Nanobody substitutions against Staphylococcus aureus 8-amino-7-oxononanoate synthase

The surface this nanobody covers is made of helices, a short stretch of strand and neighboring loops, including the tail of the target chain shown. It belongs to 8-amino-7-oxononanoate synthase from Staphylococcus aureus. All structures and effects on binding here are computed, not measured, and rest on how a structure prediction model judges each interface.

Target sequence: MYFIKRNIEKLINADDRRTKLNSLSKYFNQKLKALNVNYNSSNSPIKFIEFDDIEAAENIHQTLLKHHVFTSYLRYPTVTKPMLRISLSYFHTEQDIDRLFEILHQED

Starting nanobody: QVQLQESGGGLVQAGGSLRLSCAASGITFSKHDMAWYRQTPGKQRERIAIIDPLGGTDYVDSVKGRFTISRDDAKNTMYLQMNSLIPEDTAVYYCNLNRIVNKRSEHFWGRGTQVTVSS

Folding the sequences together gives this model.
């Protein structure tokens, strides 16, 4: 059996995908709120995280890409402060979001 | 306070191997980006290997396939295994911790350890 055929059989219908994406977006916003950062309260699956310096944004961006969290890196002149745009997908899990926040907030 | 201390440097023949260690205190290094840098006289310090909090690694092309960064969380220690050494690897090697908290980057440095590769 080809690996591609098994993945097709695991695809969910469009309504289930929308419901899961909304749930993941709400979970993401809860994690942002815990970091006490300004965030848009909308339930959009597209998230923006602003950084205070370019090095932190670049390092986080590369780490997220290495761990398969696809982000867009925005910087001057497009924006005045470096930021990441994170697009949530129905293939993501709460565990993926937790891993992202471990990278974003490195606790001692 | 955060302190980093390198060890394991020295003189080695070309083609040989060395293993560098960096012990950390005052911080749990596995929670942060850890890296090895090196500096030759007259040149700027260069990052050659990095390990991120999730264990992902990256290397500059000049050491890829020859050097391996790793860590031992139980010992709060990072390593650099250096194989197939060449004279161009001669440098002072520095341990680095990059703490990214509240979207800001803060670097901590060790004192460095000399590696000299003889032909």
């Amino acid at each position: 059996m080809y690996f591609i055929k098994r993945n097709i059989e695991k695809l969910i219908n469009a309504d289930d995908r929308r419901t899961k994406l909304n749930s993941l977006s709400k979970y993401f916003n809860q994690k942002l709120k815990a970091l006490n950062v300004n965030y848009n309260s909308s339930n959009s699956p597209i998230k923006f995280i602003e950084f205070d310096d370019i090095e932190a944004a670049e390092n986080i961006h590369q780490t997220l890409l290495k761990h398969h969290v696809f982000t867009s890196y925005l910087r001057y002149p497009t924006v005045t402060k470096p930021m990441l745009r994170i697009s949530l997908s129905y293939f993501h899990t709460e565990q993926d979001i937790d891993r992202l926040f471990e990278i974003l907030h490195q606790e001692d | 306070q955060v302190q980093l201390q390198e060890s394991g440097g020295g003189l080695v023949q070309a083609g040989g191997s060395l293993r560098l260690s960096c012990a950390a205190s005052g911080i749990t290094f596995s929670k942060h980006d850890m890296a090895w840098y090196r500096q030759t006289p007259g040149k700027q310090r260069e990052r050659i290997a990095i390990i991120d909090p999730l264990g992902g690694t990256d290397y500059v092309d000049s050491v890829k396939g020859r050097f391996t960064i790793s860590r031992d969380d139980a010992k709060n220690t990072m390593y650099l295994q250096m194989n197939s050494l060449i004279p161009e690897d001669t440098a002072v090697y520095y341990c680095n911790l990059n703490r990214i908290v509240n979207k800001r980057s803060e670097h901590f440095w060790g004192r460095g350890t000399q590696v000299t590769v003889s032909s």

Numbering runs sequentially along each chain and follows no antibody scheme. Target residues are always identified as such, and all others belong to the nanobody. Each candidate is made from and compared with the parent, the best design so far.

1. What does Gly56→His do in CDR2, where glycine just grazes target Lys66 and His67? It is predicted to impair binding severely, and the parent stays. The candidate cannot be placed reliably on the target, so contacts offer no explanation. The loop may need the backbone freedom of glycine, or may lack room for a ring.

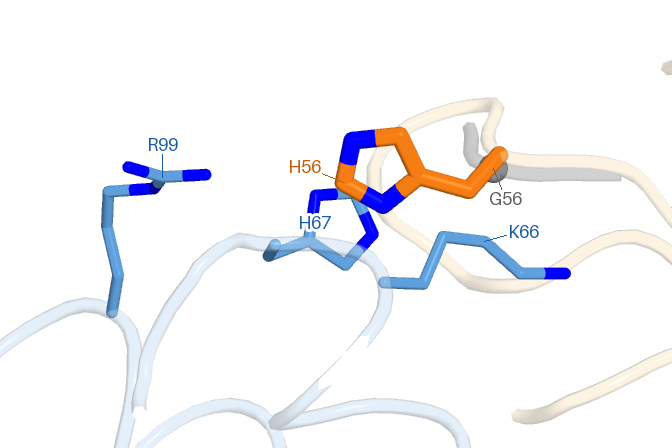
Gly56→His is overlaid on the parent's pose, with the old residue gray, the new one orange, and target Lys66, His67 and Arg99 blue. These views use one predicted model apiece and draw its polar contacts as dashes; the text counts only contacts that most of the models share.

2. How does Ser105→Thr fare in CDR3, where serine lies against target Glu55 and Ala56 and makes a backbone hydrogen bond to target Asp53? The candidate is a far poorer predicted binder and is dropped. Its position on the target is uncertain. Threonine adds only a methyl group, but branching so near the backbone may disturb a close fit.

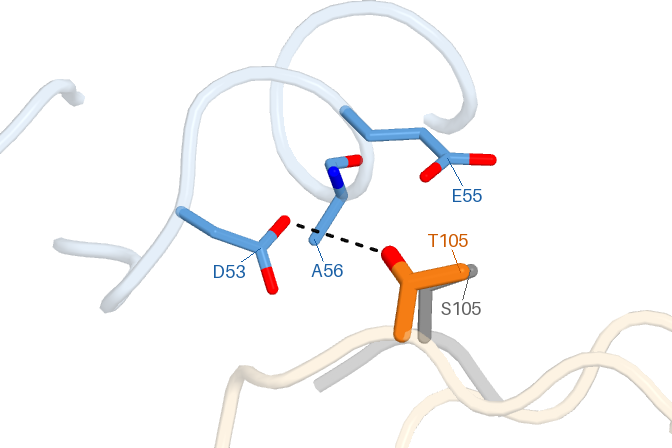
Ser105→Thr is shown with target Asp53, Glu55 and Ala56.

3. What comes of pairing Asp33→Glu with Ile100→Val? In CDR1, Asp33 brushes target Asn59 and Gln106, while Ile100 in CDR3 rests on target Ala56, Ile60 and Gln106, with a backbone hydrogen bond to that glutamine. The pair is predicted to impair binding and is not kept. Glu33 only skims target Asn59 and Thr63. Val100 retains the hydrogen bond but loses the packing against target Gln106, a plausible cost, though either substitution could be responsible.

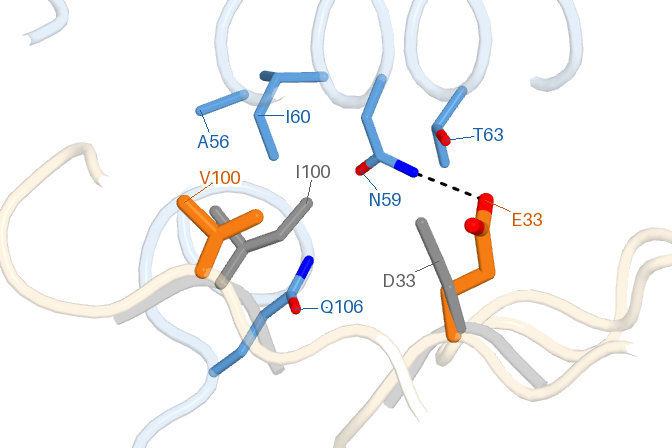
Ile100→Val and Asp33→Glu appear with target Ala56, Asn59, Ile60, Thr63 and Gln106.

4. What happens with Pro53→Tyr and Lys103→Val together? Pro53 in CDR2 touches target Gln106. Lys103 in CDR3 lies along target Glu50 and Phe51 and bonds backbone to backbone with target Asp52. The result is a much poorer predicted binder, so the parent stands. No dependable complex emerges, and the two effects cannot be separated.

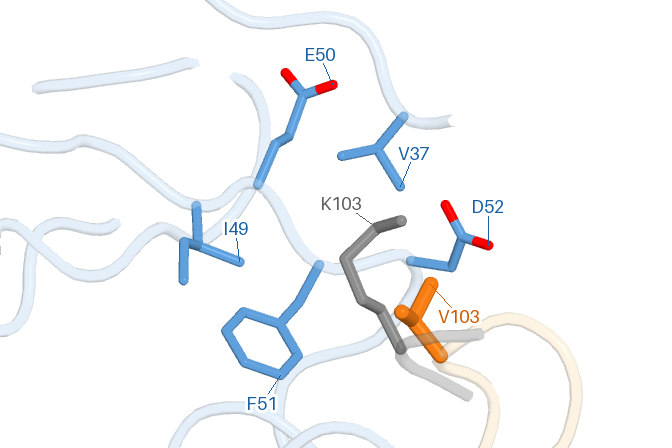
Lys103→Val is overlaid on the parent's pose beside target Val37, Ile49, Glu50, Phe51 and Asp52.

5. What is the effect of Leu54→Tyr in CDR2, where leucine sits against target His67 and Ile103? In this parent it is predicted to impair binding greatly, and it is set aside. The model finds no convincing placement, leaving the cause open. The loop, as it stands here, may not present the larger ring suitably to the two target helices.

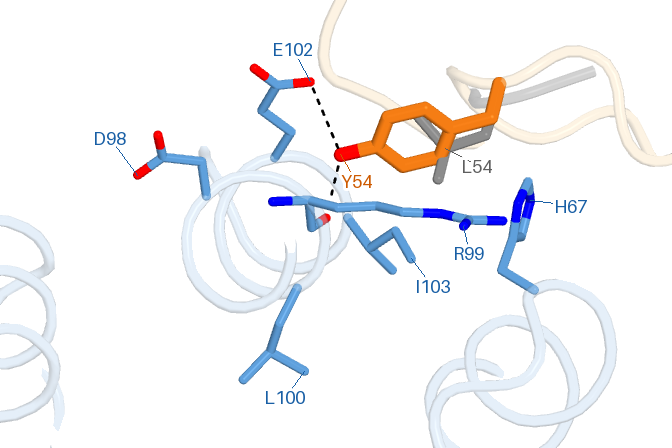
Leu54→Tyr is shown near target His67, Arg99, Glu102 and Ile103.

6. How does Leu54→His do at that same contact with target His67 and Ile103? This is a far poorer predicted binder, and leucine stays. There are no trustworthy new contacts to read, but a polar imidazole may be a weak replacement for leucine against an isoleucine side chain.

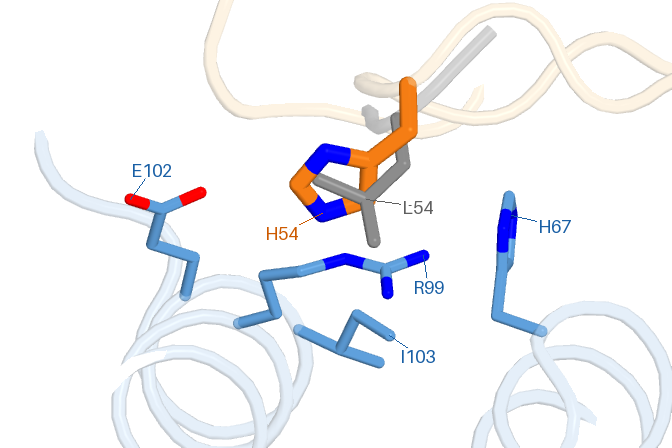
Leu54→His is overlaid on the parent's pose with target His67, Arg99, Glu102 and Ile103.

7. What follows from Lys103→Leu, given the lysine's contacts with target Glu50, Phe51 and the backbone of target Asp52? The candidate is a better predicted binder and becomes the parent. Leu103 nestles among target Val37, Phe51 and Leu104. Burying a nonpolar side chain in this hydrophobic patch probably outweighs losing the backbone bond, along with the packing of Ile100 against target Ala56 and of Arg104 against target Asp52.

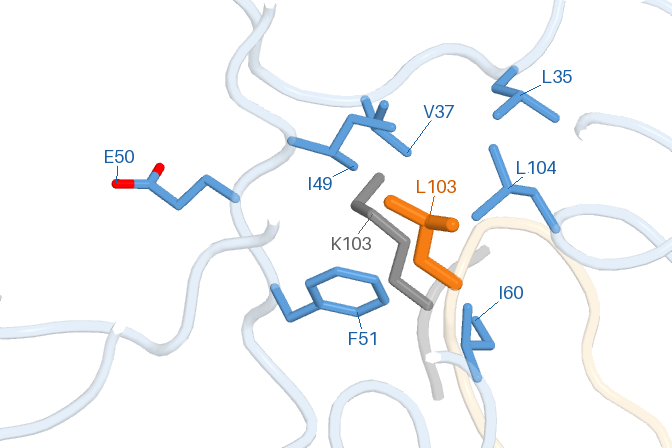
Lys103→Leu is shown among target Val37, Ile49, Glu50, Phe51 and Leu104.

8. What do two large aromatics, Leu54→Trp and Ser105→Tyr, bring? Leu54 contacts target His67 and Ile103, and Ser105 has its backbone bond to target Asp53. Together they are predicted to impair binding sharply, and neither is kept. Trp54 reaches only target His67, while Tyr105 trades the bond for contact with target Ala56 and Asn59. Asn102 gains a hydrogen bond to target His105, but His32 no longer rests on target Gln106. Either ring may be too bulky for its site.

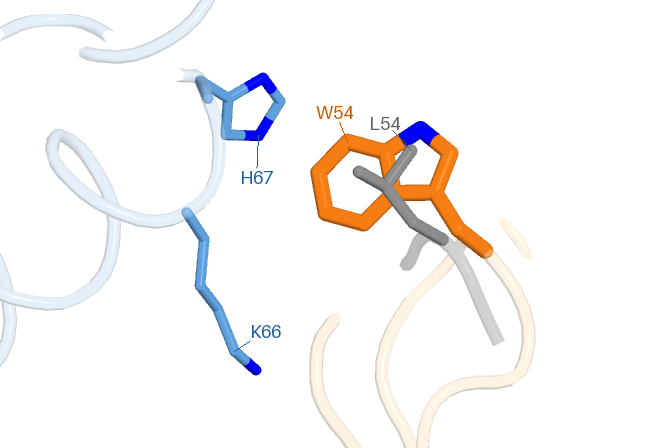
Leu54→Trp appears with target Lys66 and His67, with the parent overlaid on the candidate's pose.

9. What does Asp33→Tyr change, where aspartate makes only glancing contact with target Asn59 and Gln106? It is predicted to improve binding and joins Leu103 in the parent. Tyr33 presses against both residues and hydrogen-bonds to target Thr63 and the backbone of target Asn59. The ring seems to fill underused space while bringing a hydroxyl to the helix. Framework Arg47 also gains a hydrogen bond to target Asn59, and Ile100 regains target Ala56, although the nanobody's Asp52 loses its packing with target His67.

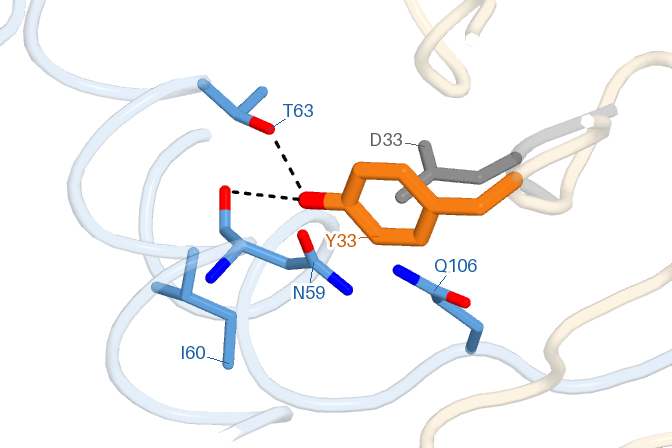
Asp33→Tyr is shown with target Asn59, Ile60, Thr63 and Gln106.

10. How does Asn102→Phe fare in CDR3, where asparagine holds target His105 through hydrogen bonds? It gives a much poorer predicted binder and is discarded. Phe102 finds the hydrophobic target residues Leu35, Val37 and Leu104, but the nanobody shifts. Tyr33 and Ile50 now meet target Glu55, and Arg47 forms a salt bridge with it. Meanwhile Tyr33 loses its hydrogen bonds to target Asn59 and Thr63, and His32 its bond to target Asp108. The local gain apparently pulls the wider interface out of register.

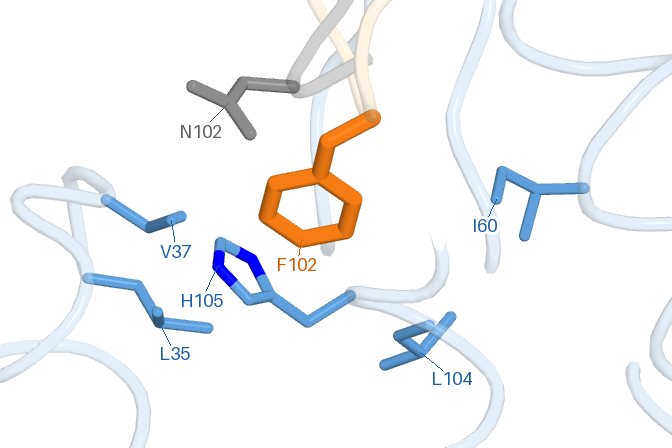
Asn102→Phe appears with target Leu35, Val37, Leu104 and His105, with the parent overlaid on the candidate's pose.

11. What does Pro53→Gln do to a position that leans on target Gln106? Predicted binding is about the same, and the parent is retained. Gln53 lightly brushes target Thr63, Ile103 and Gln106. Small gains elsewhere, such as a hydrogen bond from His32 to target Gln106, may offset losses such as the contact of Leu54 with target Ile103. Proline itself seems dispensable.

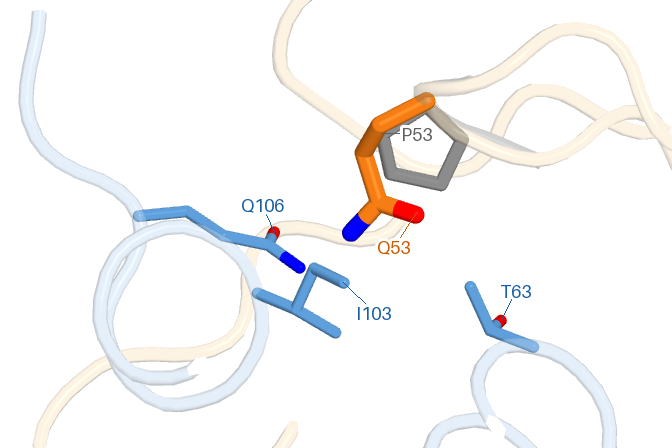
Pro53→Gln is shown with target Thr63, Ile103 and Gln106.

12. How does Leu54→His behave with Tyr33 and Leu103 in place, while leucine still meets target His67 and Ile103? It is again predicted to impair binding heavily and is rejected. This time His54 is modelled against both of those residues. His107 loses its packing with target Glu55 and His32 gains a bond to target Gln106, which hardly explains so large a drop. The cost of burying a polar ring is one possibility.

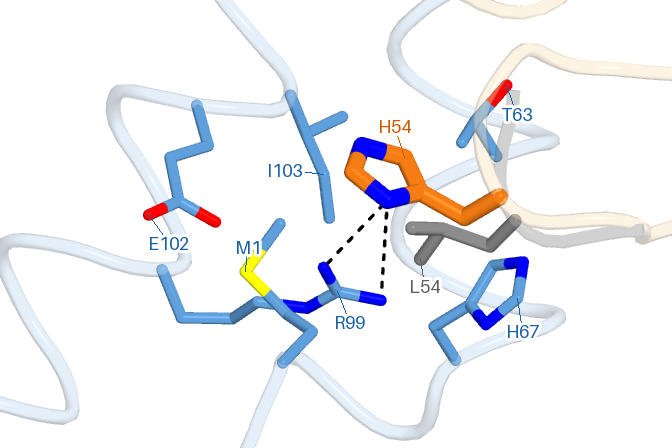
Leu54→His is shown near target Thr63, His67, Arg99, Glu102 and Ile103.

13. What results from Asp58→Asn with Ser105→Thr? Asp58 in CDR2 has no lasting contact with the target, and Ser105 makes the backbone bond to target Asp53. The candidate is a far poorer predicted binder and goes no further. It settles into no clear binding position. Threonine is the likelier cause, given its effect alone in candidate 2, but Asn58 is not tested separately.

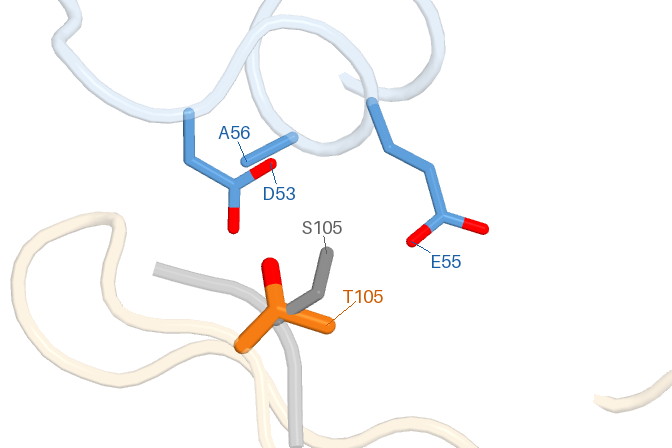
Ser105→Thr is overlaid on the parent's pose beside target Asp53, Glu55 and Ala56.

14. What if Tyr33→Asp accompanies Ser105→Ala? Tyr33 engages target Asn59, Thr63 and Gln106, while Ser105 bonds to target Asp53. The combination is predicted to impair binding greatly, leaving the parent in place. Ala105 keeps the backbone bond and touches target Glu55 and Ala56. Asp33 manages only a hydrogen bond to target Asn59, and the bonds from Arg47 to target Asn59 and from Thr57 to target Lys66 disappear. Losing the tyrosine probably matters, but alanine's share is unknown.

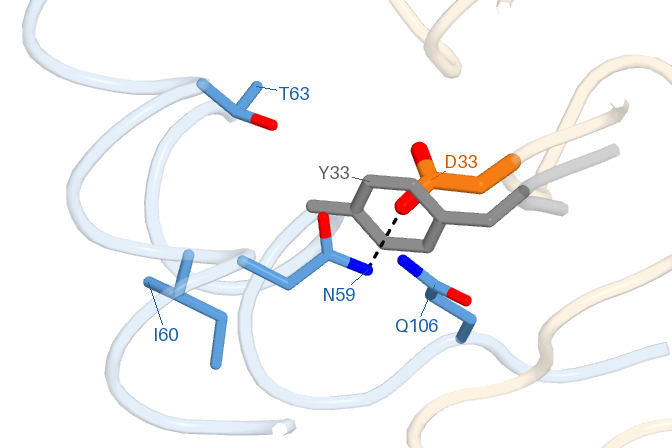
Tyr33→Asp is shown with target Asn59, Ile60, Thr63 and Gln106.

15. What is the effect of Thr57→Asn in CDR2, where threonine makes a backbone hydrogen bond to target Lys66? The candidate is a comparable predicted binder and does not replace the parent. Asn57 makes the same bond, and the nanobody's Asp52 settles back against target His67. A contact made through the backbone plausibly depends little on which of these side chains is present.

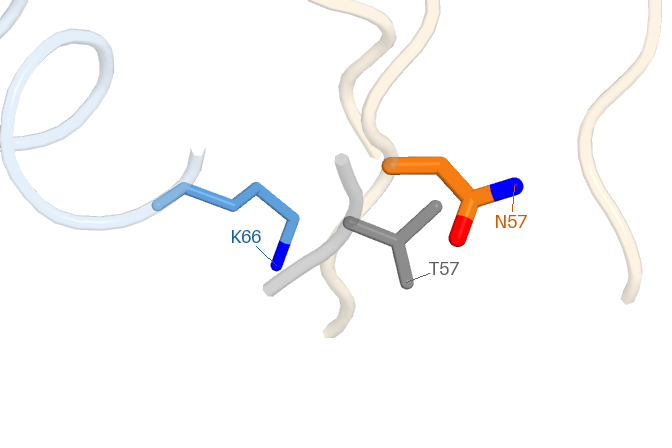
Thr57→Asn is shown beside target Lys66.

16. How does Tyr33→Leu fare, where tyrosine lies against target Asn59 and Gln106 and hydrogen-bonds to target Asn59 and Thr63? It makes a poorer predicted binder, so tyrosine remains. Leu33 touches only target Asn59 and forms neither bond. Hydrophobic bulk alone appears not to match tyrosine's reach and hydroxyl on this polar stretch of helix.

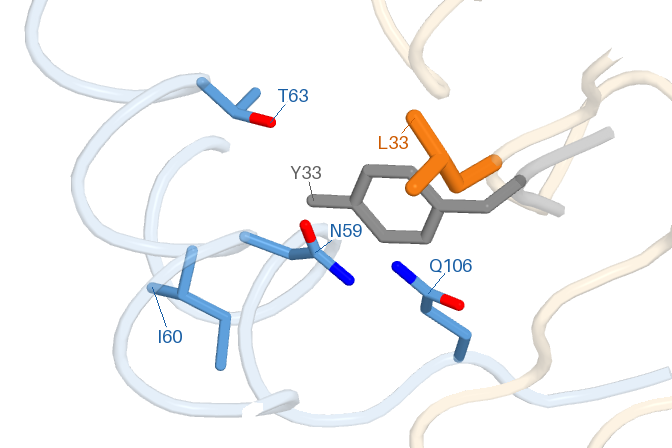
Tyr33→Leu appears with target Asn59, Ile60, Thr63 and Gln106.

17. What do Leu54→Ala and Ile100→Gln do together? Leu54 covers target His67 and Ile103. Ile100 covers target Ala56, Ile60 and Gln106, with backbone hydrogen bonding to that glutamine. The pair is predicted to impair binding severely and is dropped. The modelled complex is too uncertain to interpret. Both substitutions remove nonpolar surface from the interface, and either could account for the result.

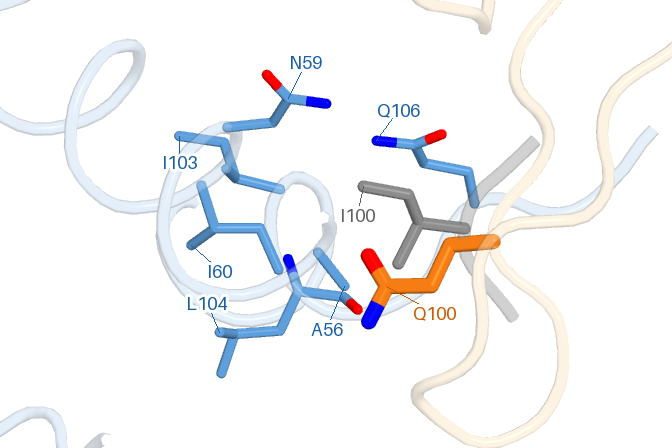
Ile100→Gln is overlaid on the parent's pose among target Ala56, Asn59, Ile60, Ile103, Leu104 and Gln106.

18. What comes of Ser105→Lys at the backbone bond to target Asp53? The candidate is a much poorer predicted binder, and serine stays. With no reliable placement, the reason is a guess. Target Asp53 and Glu55 offer opposite charge, but a long side chain may not fit where the backbone approaches so closely.

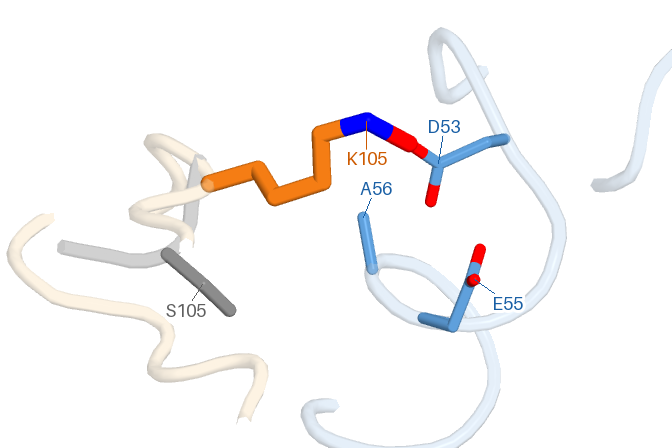
Ser105→Lys is shown with target Asp53, Glu55 and Ala56.

19. What happens when Pro53→Met is combined with Leu54→Tyr? Pro53 rests on target Gln106, and Leu54 on target His67 and Ile103. The pair is predicted to improve binding and is carried forward. Met53 keeps the contact with target Gln106, and Tyr54 spans target Thr63, His67 and Ile103. His32 gains a hydrogen bond to target Gln106, and the nanobody's Asp52 regains its packing with target His67. Tyr33 moves its packing from target Gln106 to target Thr63, and His107 stops leaning on target Glu55. Replacing proline may let the loop seat the ring that fares so differently in candidate 5. However, this parent also has Tyr33 and Leu103, so neither new substitution can take the credit alone.

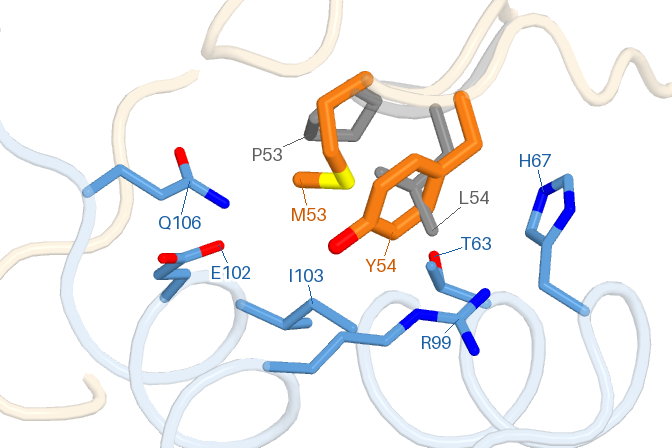
Leu54→Tyr and Pro53→Met appear with target Thr63, His67, Ile103 and Gln106.

The best design overall is candidate 19, a far better predicted binder than the starting nanobody, with a confidently modelled interface. It carries Asp33→Tyr, Pro53→Met, Leu54→Tyr and Lys103→Leu.

Final nanobody: QVQLQESGGGLVQAGGSLRLSCAASGITFSKHYMAWYRQTPGKQRERIAIIDMYGGTDYVDSVKGRFTISRDDAKNTMYLQMNSLIPEDTAVYYCNLNRIVNLRSEHFWGRGTQVTVSS

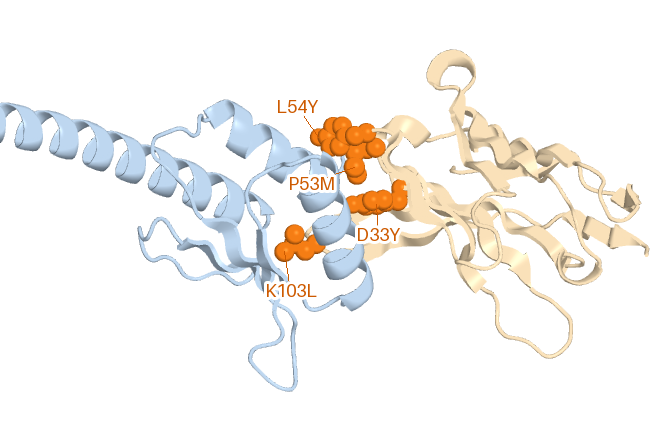
The whole final complex is shown with the target pale blue, the nanobody pale orange and the side chains that differ from the start as orange spheres.

What does this target want from a binder? The predictions favor leucine at position 103, in the hydrophobic patch of target Val37, Ile49, Phe51 and Leu104, and tyrosine at 33, where it both packs and hydrogen-bonds with target Asn59 and Thr63. At 54 they favor a largely nonpolar surface against target His67 and Ile103, supplied by leucine or, alongside Met53 in the final design, by tyrosine. Isoleucine remains the choice at 100, although its replacements are tested only in pairs.

Polar contacts surround these positions in the final model. Ser105 bonds to target Asp53 and Glu55, Asn102 to target His105, and His32 to target Gln106 and Asp108. Arg99 and Arg104 form salt bridges with target Asp108 and Asp52, respectively. There is some latitude at 53, which tolerates glutamine, and at 57, which tolerates asparagine.

The predictions favor keeping Gly56 and Ser105, and avoiding histidine at 54 or 56, anything larger than serine at 105, and an acidic residue or leucine at 33. They also disfavor phenylalanine at 102, where new hydrophobic contact comes at the expense of established hydrogen bonds.